Designing an antibody against a bacterial recombinase family protein

The surface our antibody covers is mostly helical, with an adjoining loop, and mixes hydrophobic side chains with polar and charged ones. All structures and binding outcomes here come from computer prediction, and none has been measured in an experiment.

Target: MLVGYARVSTSEQCLDMQKDALLKAGCEKVFTDIISGSKAEREGLGEAMQFIRQGDTLVVWKLDRLGRSLKHLIEIVTLLQKSNIELRSLQENIDTTSSSGKLAFHLFSALAEFERELIRERTK

Starting antibody Fv: VH: EVQLVQSGAEVKKPGDSLKISCKGSGYSLKFVRFGWVRQKPGKGLEWMGIILPEYSSTRYSPSSLGQVSISVDKSISTAYLQWSSLKASDTAMYYCARNDLGGEYKGNYWLIDYWGQGTLVTVSS VL: QSVLTQPPSVSAAPGQKVTISCSGSNSNIGSDGVSWYQQLPETAPKLLIYEDSERPSGIPDRFSGSKSGTSATLGITGLQTGDEADYYCGTRDSKRGTAVFGTGTKVTVL

Here is the predicted structure of the unmutated complex.
Amino acid sequence: MLVGYARVSTSEQCLDMQKDALLKAGCEKVFTDIISGSKAEREGLGEAMQFIRQGDTLVVWKLDRLGRSLKHLIEIVTLLQKSNIELRSLQENIDTTSSSGKLAFHLFSALAEFERELIRERTK
Amino acid sequence: EVQLVQSGAEVKKPGDSLKISCKGSGYSLKFVRFGWVRQKPGKGLEWMGIILPEYSSTRYSPSSLGQVSISVDKSISTAYLQWSSLKASDTAMYYCARNDLGGEYKGNYWLIDYWGQGTLVTVSS
Amino acid sequence: QSVLTQPPSVSAAPGQKVTISCSGSNSNIGSDGVSWYQQLPETAPKLLIYEDSERPSGIPDRFSGSKSGTSATLGITGLQTGDEADYYCGTRDSKRGTAVFGTGTKVTVL
């Protein structure tokens, strides 16, 4: 099953465009967040993660809709992989079911390892 | 070591409010869910609901929706189950349950890997 | 109506084997991993089997699990008096969007 996730701020009125793109890509269910101010909760992402199951694909418009930071994005991607859930991003044209998409995941994992090693060096 | 320590037994009357707690320790809260499981006297296990604190996402069973509230205080790693008005039919043992989405088990989305000791709630006139 | 159905009880003599069925549907057992929980008398449940057939550390290999289609099975070989407990299957149900438990099976050692 393709499960979509869309996110906008209150200053961005493009949620319908993201939802349309996700539906056109074949998503059967789309979860949404509208994030405002400095305290943004991602209930829609939480609901998507509690809905989605092994063998499904999470589809986003763009990777920056999924993660707040590189670290947060890596944490989510790692969680999806452990649960046998694929990731697809429409704008970056990334699909973890493909060889190029798997490469993107390995780069995220390598960046995560590199960042941990830099922190370790600074604390010594 | 993972531990889930629940609040003590409660004896209440119909109409009373109640909030019971479950304090977790020995693990990171990121991508860990807290759930509640009810067991009425002489009956089986009944799943009530679960919360994913990272995203403030809560799910309830149909029988629990609108009847109880599940919440978490992340600062003290404590989950809560709350009634605004208890009924005699709420008499049961209540177990806290942990699910670790970031755990090392495949398909860990619905695994309860650790259970609290239980909180007995007795509601009688 | 119970989503996951188990026999109410099973029994056997010490050293024998018992099996416990858990009958579900494509919306649960047919699509998601099945876990099993043991509840000894007057105690909280504990995890016995996960992902249909995997044992957590500390669970002896005389406990086994399997799945076929929409039905799961817990097997206990070399039955001991300490195995007298209630046993529950559990999994996700996609129609409910939540976890569900089986009706429970009491194991009696004769």

Heavy-chain residues carry the prefix H:, light-chain residues L:, and target residues none. Numbering is sequential along each chain. Each candidate is made from, and compared with, the best design so far, called the working design.

1. We begin with H:Leu101Val/H:Tyr109His/L:Asp32Leu. In CDR-H3, H:Leu101 packs against Leu79 and H:Tyr109 against Ile52 and Ile85, while L:Asp32 in CDR-L1 forms a salt bridge with Arg53. The result is a looser predicted binder, so the starting antibody stays. No reliable pose emerges. Leucine cannot make the salt bridge, and the smaller CDR-H3 residues may cover less hydrophobic surface.

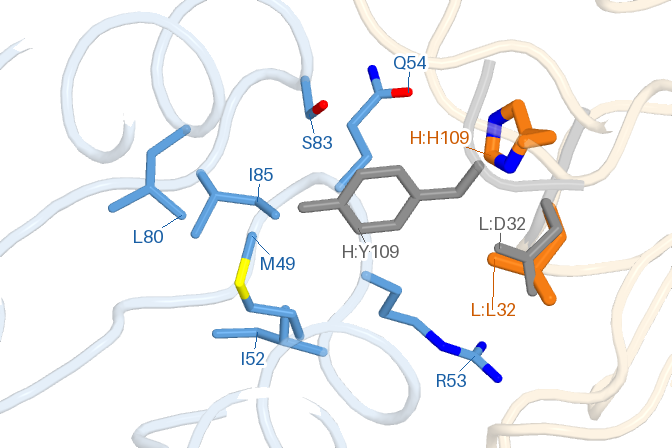
H:Tyr109His and L:Asp32Leu near Ile52, Arg53 and Ile85, laid onto the earlier pose, with old side chains gray, new ones orange and target residues blue. The close-ups each come from a single predicted structure, whose polar contacts are dashed; the discussion ignores those that don't recur across predictions.

2. Next is H:Phe31Arg/H:Tyr55His/L:Arg92Asn. H:Phe31 in CDR-H1 touches Met49, Glu75 and Leu79. H:Tyr55 in CDR-H2 lies against Arg42, Leu45, Gly46 and Met49 and hydrogen-bonds to His72, while L:Arg92 in CDR-L3 bonds to the Phe51 backbone. Binding probably deteriorates sharply, and we discard the candidate. Its placement is uncertain, but more polar residues plausibly cover the patch around Met49 poorly.

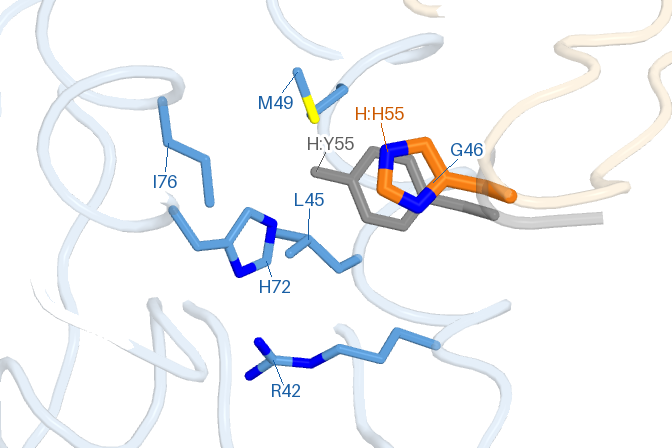
H:Tyr55His, laid onto the earlier pose, with Leu45, Met49 and His72.

3. In H:Lys30Ser/H:Phe31Asp/L:Ser94Asp, the swaps replace a lysine paired with Glu75, the ring on Met49 and Leu79, and a serine with no steady contact. The combination is predicted to be strongly unfavorable and is dropped. The model cannot place it confidently. Losing a salt bridge and hydrophobic cover together, while bringing an acid near Glu75, may be too costly.

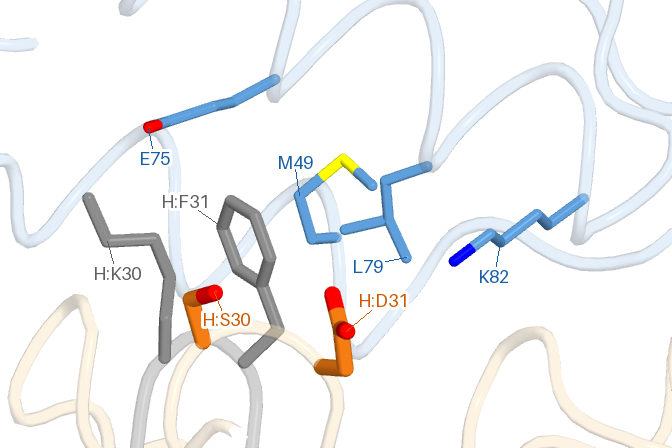
H:Phe31Asp and H:Lys30Ser with Met49, Glu75, Leu79 and Lys82.

4. Now consider H:Glu54Phe/H:Tyr55Phe/H:Asn108Ser. H:Tyr55 sits on Leu45 and Met49 and bonds to His72, while the other two residues have no steady partner. This is a tighter predicted binder and becomes the working design. H:Phe54 packs against His72, Glu75 and Ile76. H:Phe55 gives up the hydrogen bond but reaches Ile76 and Leu79, and H:Ser108 only grazes Arg53. Broader hydrophobic cover is the likely reason, though no swap is tested alone.

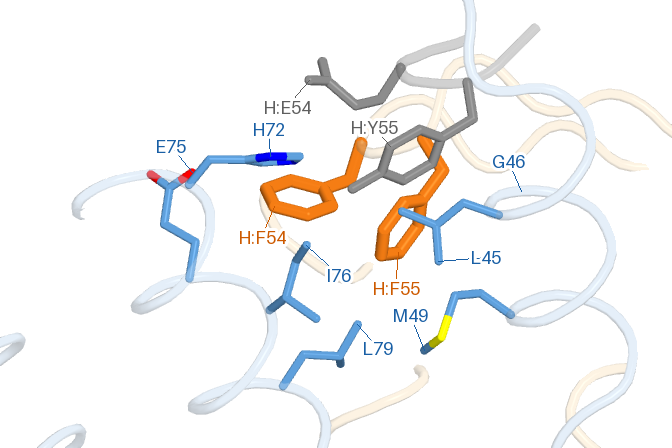
H:Tyr55Phe and H:Glu54Phe with Leu45, Met49, His72, Ile76 and Leu79.

5. The candidate is H:Phe31Asp/H:Leu101Phe/L:Gly97Val. H:Phe31 and H:Leu101 both rest on Leu79, the latter also bonding through its backbone to Ser83, and L:Gly97 in CDR-L3 has no steady contact. Binding probably improves, and all three swaps are carried forward. H:Asp31 forms a salt bridge with Lys82, H:Phe101 packs on Met49 and Ser83, and L:Val97 meets Gln50 and Phe51. Recall that candidate 3 also had H:Asp31. Here H:Lys30 remains and the CDR-H2 phenylalanines cover Leu79, which may free position 31 for a charge.

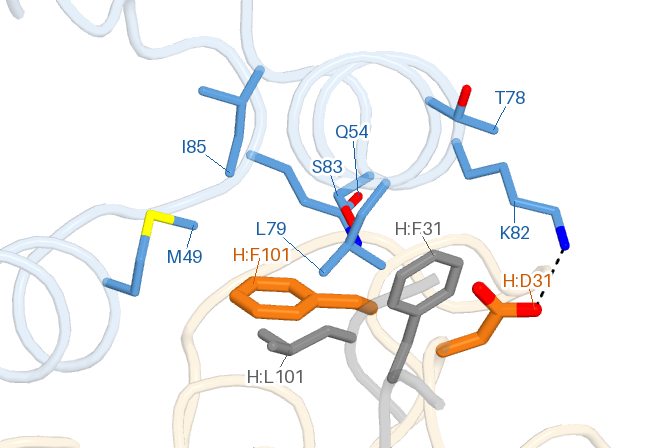
H:Leu101Phe and H:Phe31Asp with Met49, Leu79, Lys82 and Ser83.

6. Take H:Phe55Leu/H:Lys106Leu/L:Val97Ile. H:Phe55 covers Leu45, Met49 and Leu79, H:Lys106 in CDR-H3 brushes Gln54 and Asn84, and L:Val97 lies on Gln50 and Phe51. The set is computed to be highly unfavorable, and we set it aside. With no trustworthy pose, we can only suggest that shape matters as well as hydrophobicity, since leucine lacks the broad face of a ring.

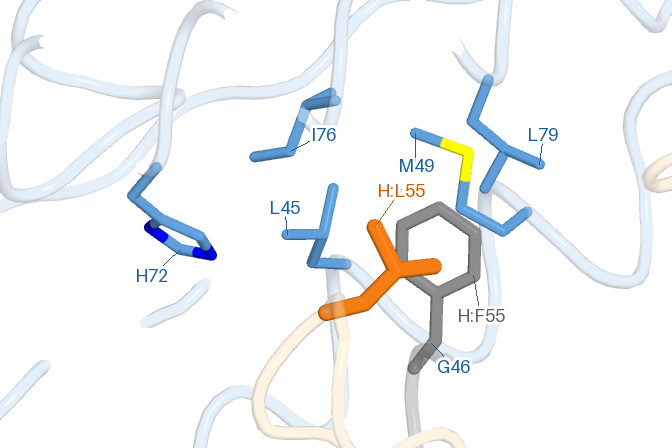
H:Phe55Leu with Leu45, Met49, Ile76 and Leu79.

7. With H:Asp31Trp/H:Leu52His/H:Lys106Asn, we alter the partner of Lys82, a CDR-H2 leucine on Met49 and Gln50, and the lysine near Gln54. The predicted binder is looser and is not kept. H:Trp31 packs against Thr78, Leu79 and Lys82, but H:His52 and H:Asn106 make only glancing contact, and H:Ser57 loses a hydrogen bond to Gln50. The added bulk apparently fails to repay the lost salt bridge and the weaker hold on Gln50.

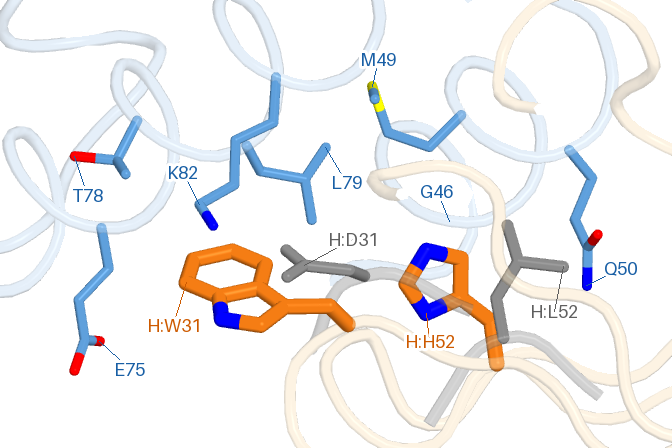
H:Asp31Trp and H:Leu52His with Met49, Gln50, Leu79 and Lys82.

8. H:Asp31Glu/H:Leu52Val/H:Ser57Gly again changes the partner of Lys82 and the leucine on Met49 and Gln50, along with a CDR-H2 serine that hydrogen-bonds to Gln50 and the Gly46 backbone. Binding probably deteriorates greatly, so the working design stands. No dependable pose is found. Glutamate keeps the charge, so suspicion falls on the shorter valine and the missing serine hydroxyl, although the longer acid could also fit badly.

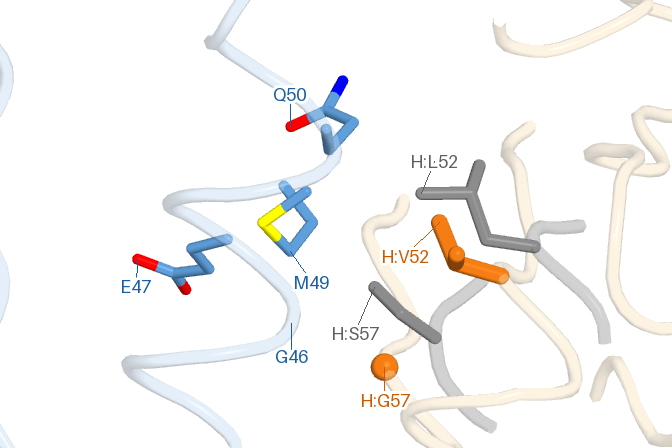
H:Ser57Gly and H:Leu52Val with Gly46, Glu47, Met49 and Gln50.

9. We turn to H:Asp31Ser/H:Thr58Tyr/H:Arg59Asn. H:Asp31 pairs with Lys82. In CDR-H2, H:Thr58 skims Gln50, while H:Arg59 packs on it and pairs with Glu47. These swaps are predicted to be unfavorable and are left behind. All the new side chains barely reach the target. H:Arg33 gains hydrogen bonds to Gln50 and the Met49 backbone, but these seem not to offset the lost salt bridges.

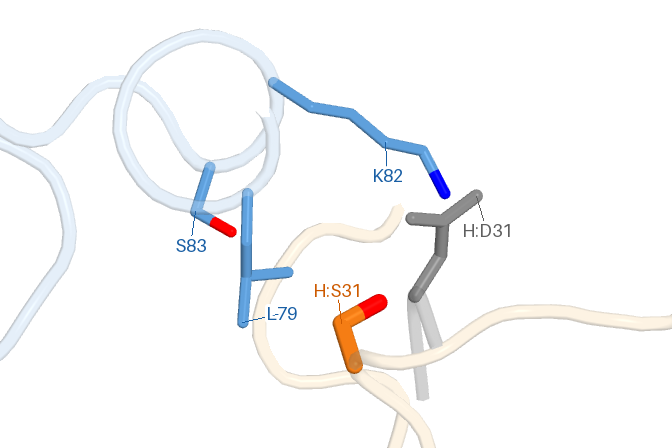
H:Asp31Ser with Leu79, Lys82 and Ser83.

10. H:Asp31Phe/H:Phe55Tyr/H:Phe101Leu restores starting residues in place of the acid at Lys82 and two rings on Met49. This gives a much looser predicted binder, which we reject. H:Phe31, H:Tyr55 and H:Leu101 all pack on Leu79. The salt bridge is gone, H:Leu52 leaves Met49 and Gln50, and H:Phe54 leaves Ile76. Converging on Leu79 may pull the loops away from their other partners.

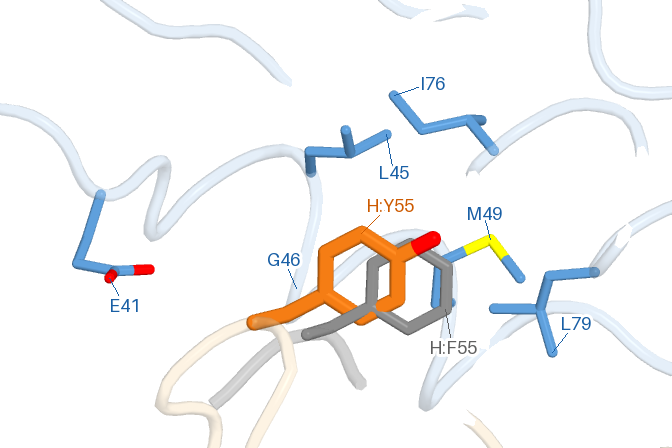
H:Phe55Tyr with Leu45, Gly46, Met49 and Leu79.

11. H:Gly102Ala/H:Tyr105Lys/H:Leu111Asn lies entirely in CDR-H3. H:Gly102 just touches Lys82 and Ser83, and the others have no steady contact. Binding probably improves, making this the working design. H:Ala102 packs against Lys82, H:Ser57 packs on Gln50, and H:Arg33 bonds to Gln50 and the Met49 backbone. The added methyl group may fill a gap or steady the loop. H:Lys105 and H:Asn111 remain off the target, so contacts cannot explain any part they play.

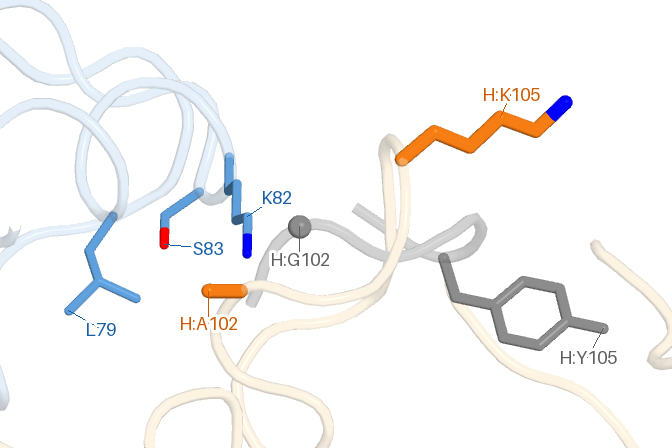
H:Gly102Ala and H:Tyr105Lys, shown with Leu79, Lys82 and Ser83.

12. Consider H:Ile51Val/H:Phe54Pro/L:Ser94Thr. H:Phe54 spans Glu75, Ile76 and Leu79, whereas H:Ile51 only brushes Gln50 and L:Ser94 only brushes Phe51. The combination is modelled as very unfavorable and goes no further. H:Pro54 retains only Leu79, H:Val51 has no steady contact, and L:Thr94 still grazes Phe51. Elsewhere, H:Trp110 loses Gln50 and L:Ser31 loses Arg53. Proline probably covers too little and may distort CDR-H2.

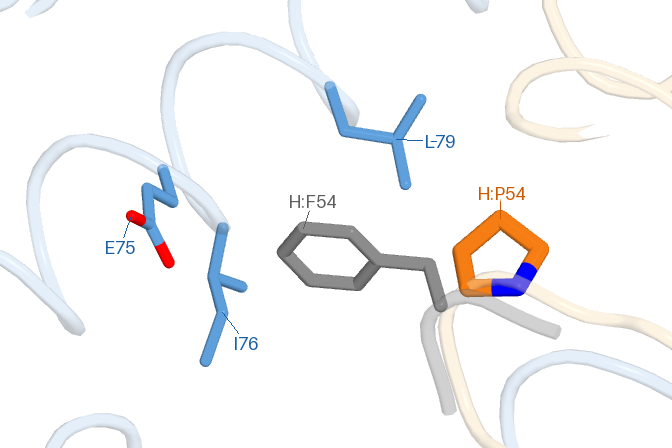
H:Phe54Pro with Glu75, Ile76 and Leu79.

13. H:Phe54Leu/H:Ala102Gly/H:Tyr109Arg replaces the same ring, the alanine on Lys82, and a tyrosine that packs on Ile52 and Arg53 and bonds to the Ile52 backbone. The outcome is a looser predicted binder, and the working design holds. H:Leu54 keeps only Leu79, H:Gly102 barely touches the target, and H:Arg109 lies against Arg53 but loses Ile52. Each swap gives up packing, so the cost may be shared.

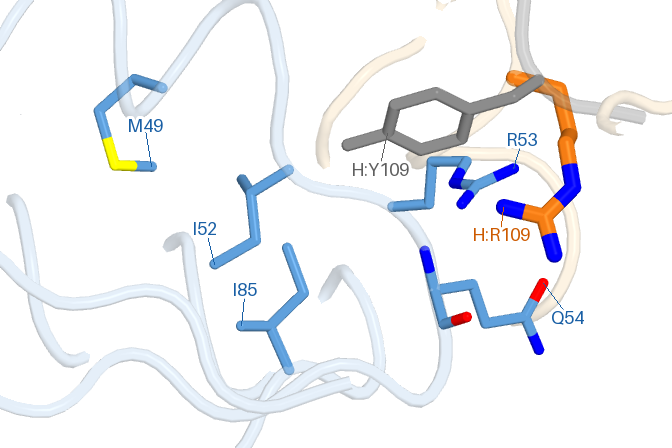
H:Tyr109Arg with Ile52, Arg53, Gln54 and Ile85.

14. In H:Phe55Ile/H:Tyr109Arg/L:Arg92Pro, the old residues are the ring on Leu45, Met49 and Leu79, the tyrosine on Ile52 and Arg53, and an arginine that bonds to the backbone of Gln50 and Phe51 while sitting near the like charge of Arg53. Binding probably deteriorates severely, and nothing is adopted. The pose is unresolved. Proline cannot donate hydrogen bonds, and losing both rings likely compounds the damage.

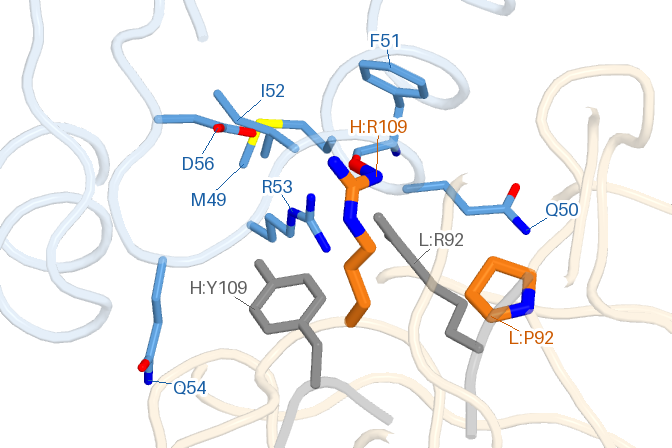
H:Tyr109Arg and L:Arg92Pro with Gln50, Phe51, Ile52 and Arg53.

15. H:Ile51Val/H:Gly107Ser/L:Ser31Asp changes residues that graze Gln50 and Gln54, plus a CDR-L1 serine whose backbone bonds to Arg53. The swaps are predicted to be roughly neutral, so the working design is retained. H:Val51 and H:Ser107 remain marginal, and L:Asp31 keeps the backbone bond while adding a salt bridge to Arg53. Perhaps this adds little because L:Asp32 already pairs with that arginine.

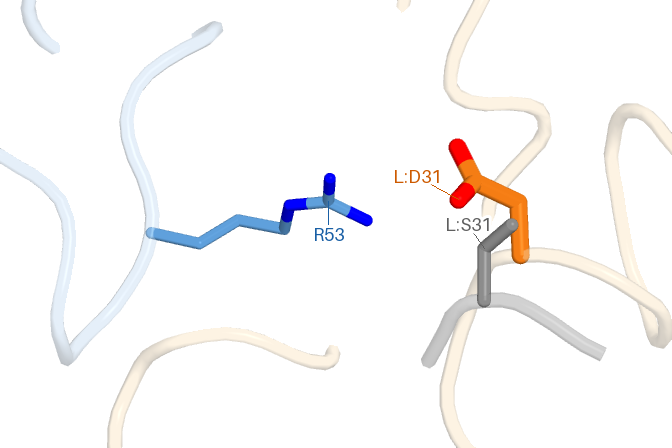
L:Ser31Asp with Arg53.

The best design overall is candidate 11, which also carries the swaps of candidates 4 and 5. It is predicted to bind far better than the starting antibody, with moderate confidence in the modelled interface.

Final design: VH: EVQLVQSGAEVKKPGDSLKISCKGSGYSLKDVRFGWVRQKPGKGLEWMGIILPFFSSTRYSPSSLGQVSISVDKSISTAYLQWSSLKASDTAMYYCARNDFAGEKKGSYWNIDYWGQGTLVTVSS VL: QSVLTQPPSVSAAPGQKVTISCSGSNSNIGSDGVSWYQQLPETAPKLLIYEDSERPSGIPDRFSGSKSGTSATLGITGLQTGDEADYYCGTRDSKRVTAVFGTGTKVTVL

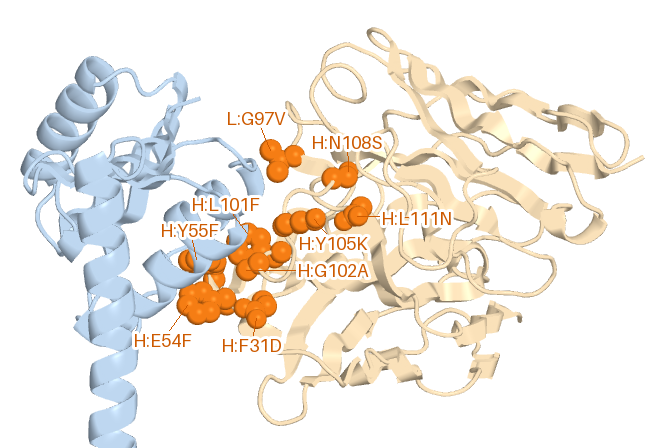
The final complex, with the target pale blue, the binder pale orange and side chains that differ from the start as orange spheres.

What does this target want? Since swaps always come in groups, our reading of single positions is an inference. The predictions favor aromatic cover for the hydrophobic patch of Leu45, Met49, Ile76 and Leu79, supplied by H:Phe54, H:Phe55 and H:Phe101 with help from H:Leu52. At Gln50 they favor hydrogen bonds from H:Arg33 and H:Ser57, surrounded by packing from H:Arg59, H:Trp110 and L:Val97. Along Phe51 to Arg53, they favor H:Tyr109 and L:Arg92, which bond to the target's backbone.

The basic residues at the edges suit acidic partners: L:Asp32 for Arg53 and, once the neighboring patch is covered, H:Asp31 for Lys82, with the small H:Ala102 packed alongside. The predictions argue against smaller or more polar replacements for the rings at H:54, H:55 and H:109, and against removing the contacts around Gln50 or the acid facing Lys82. A second acid at Arg53 brings no clear predicted gain.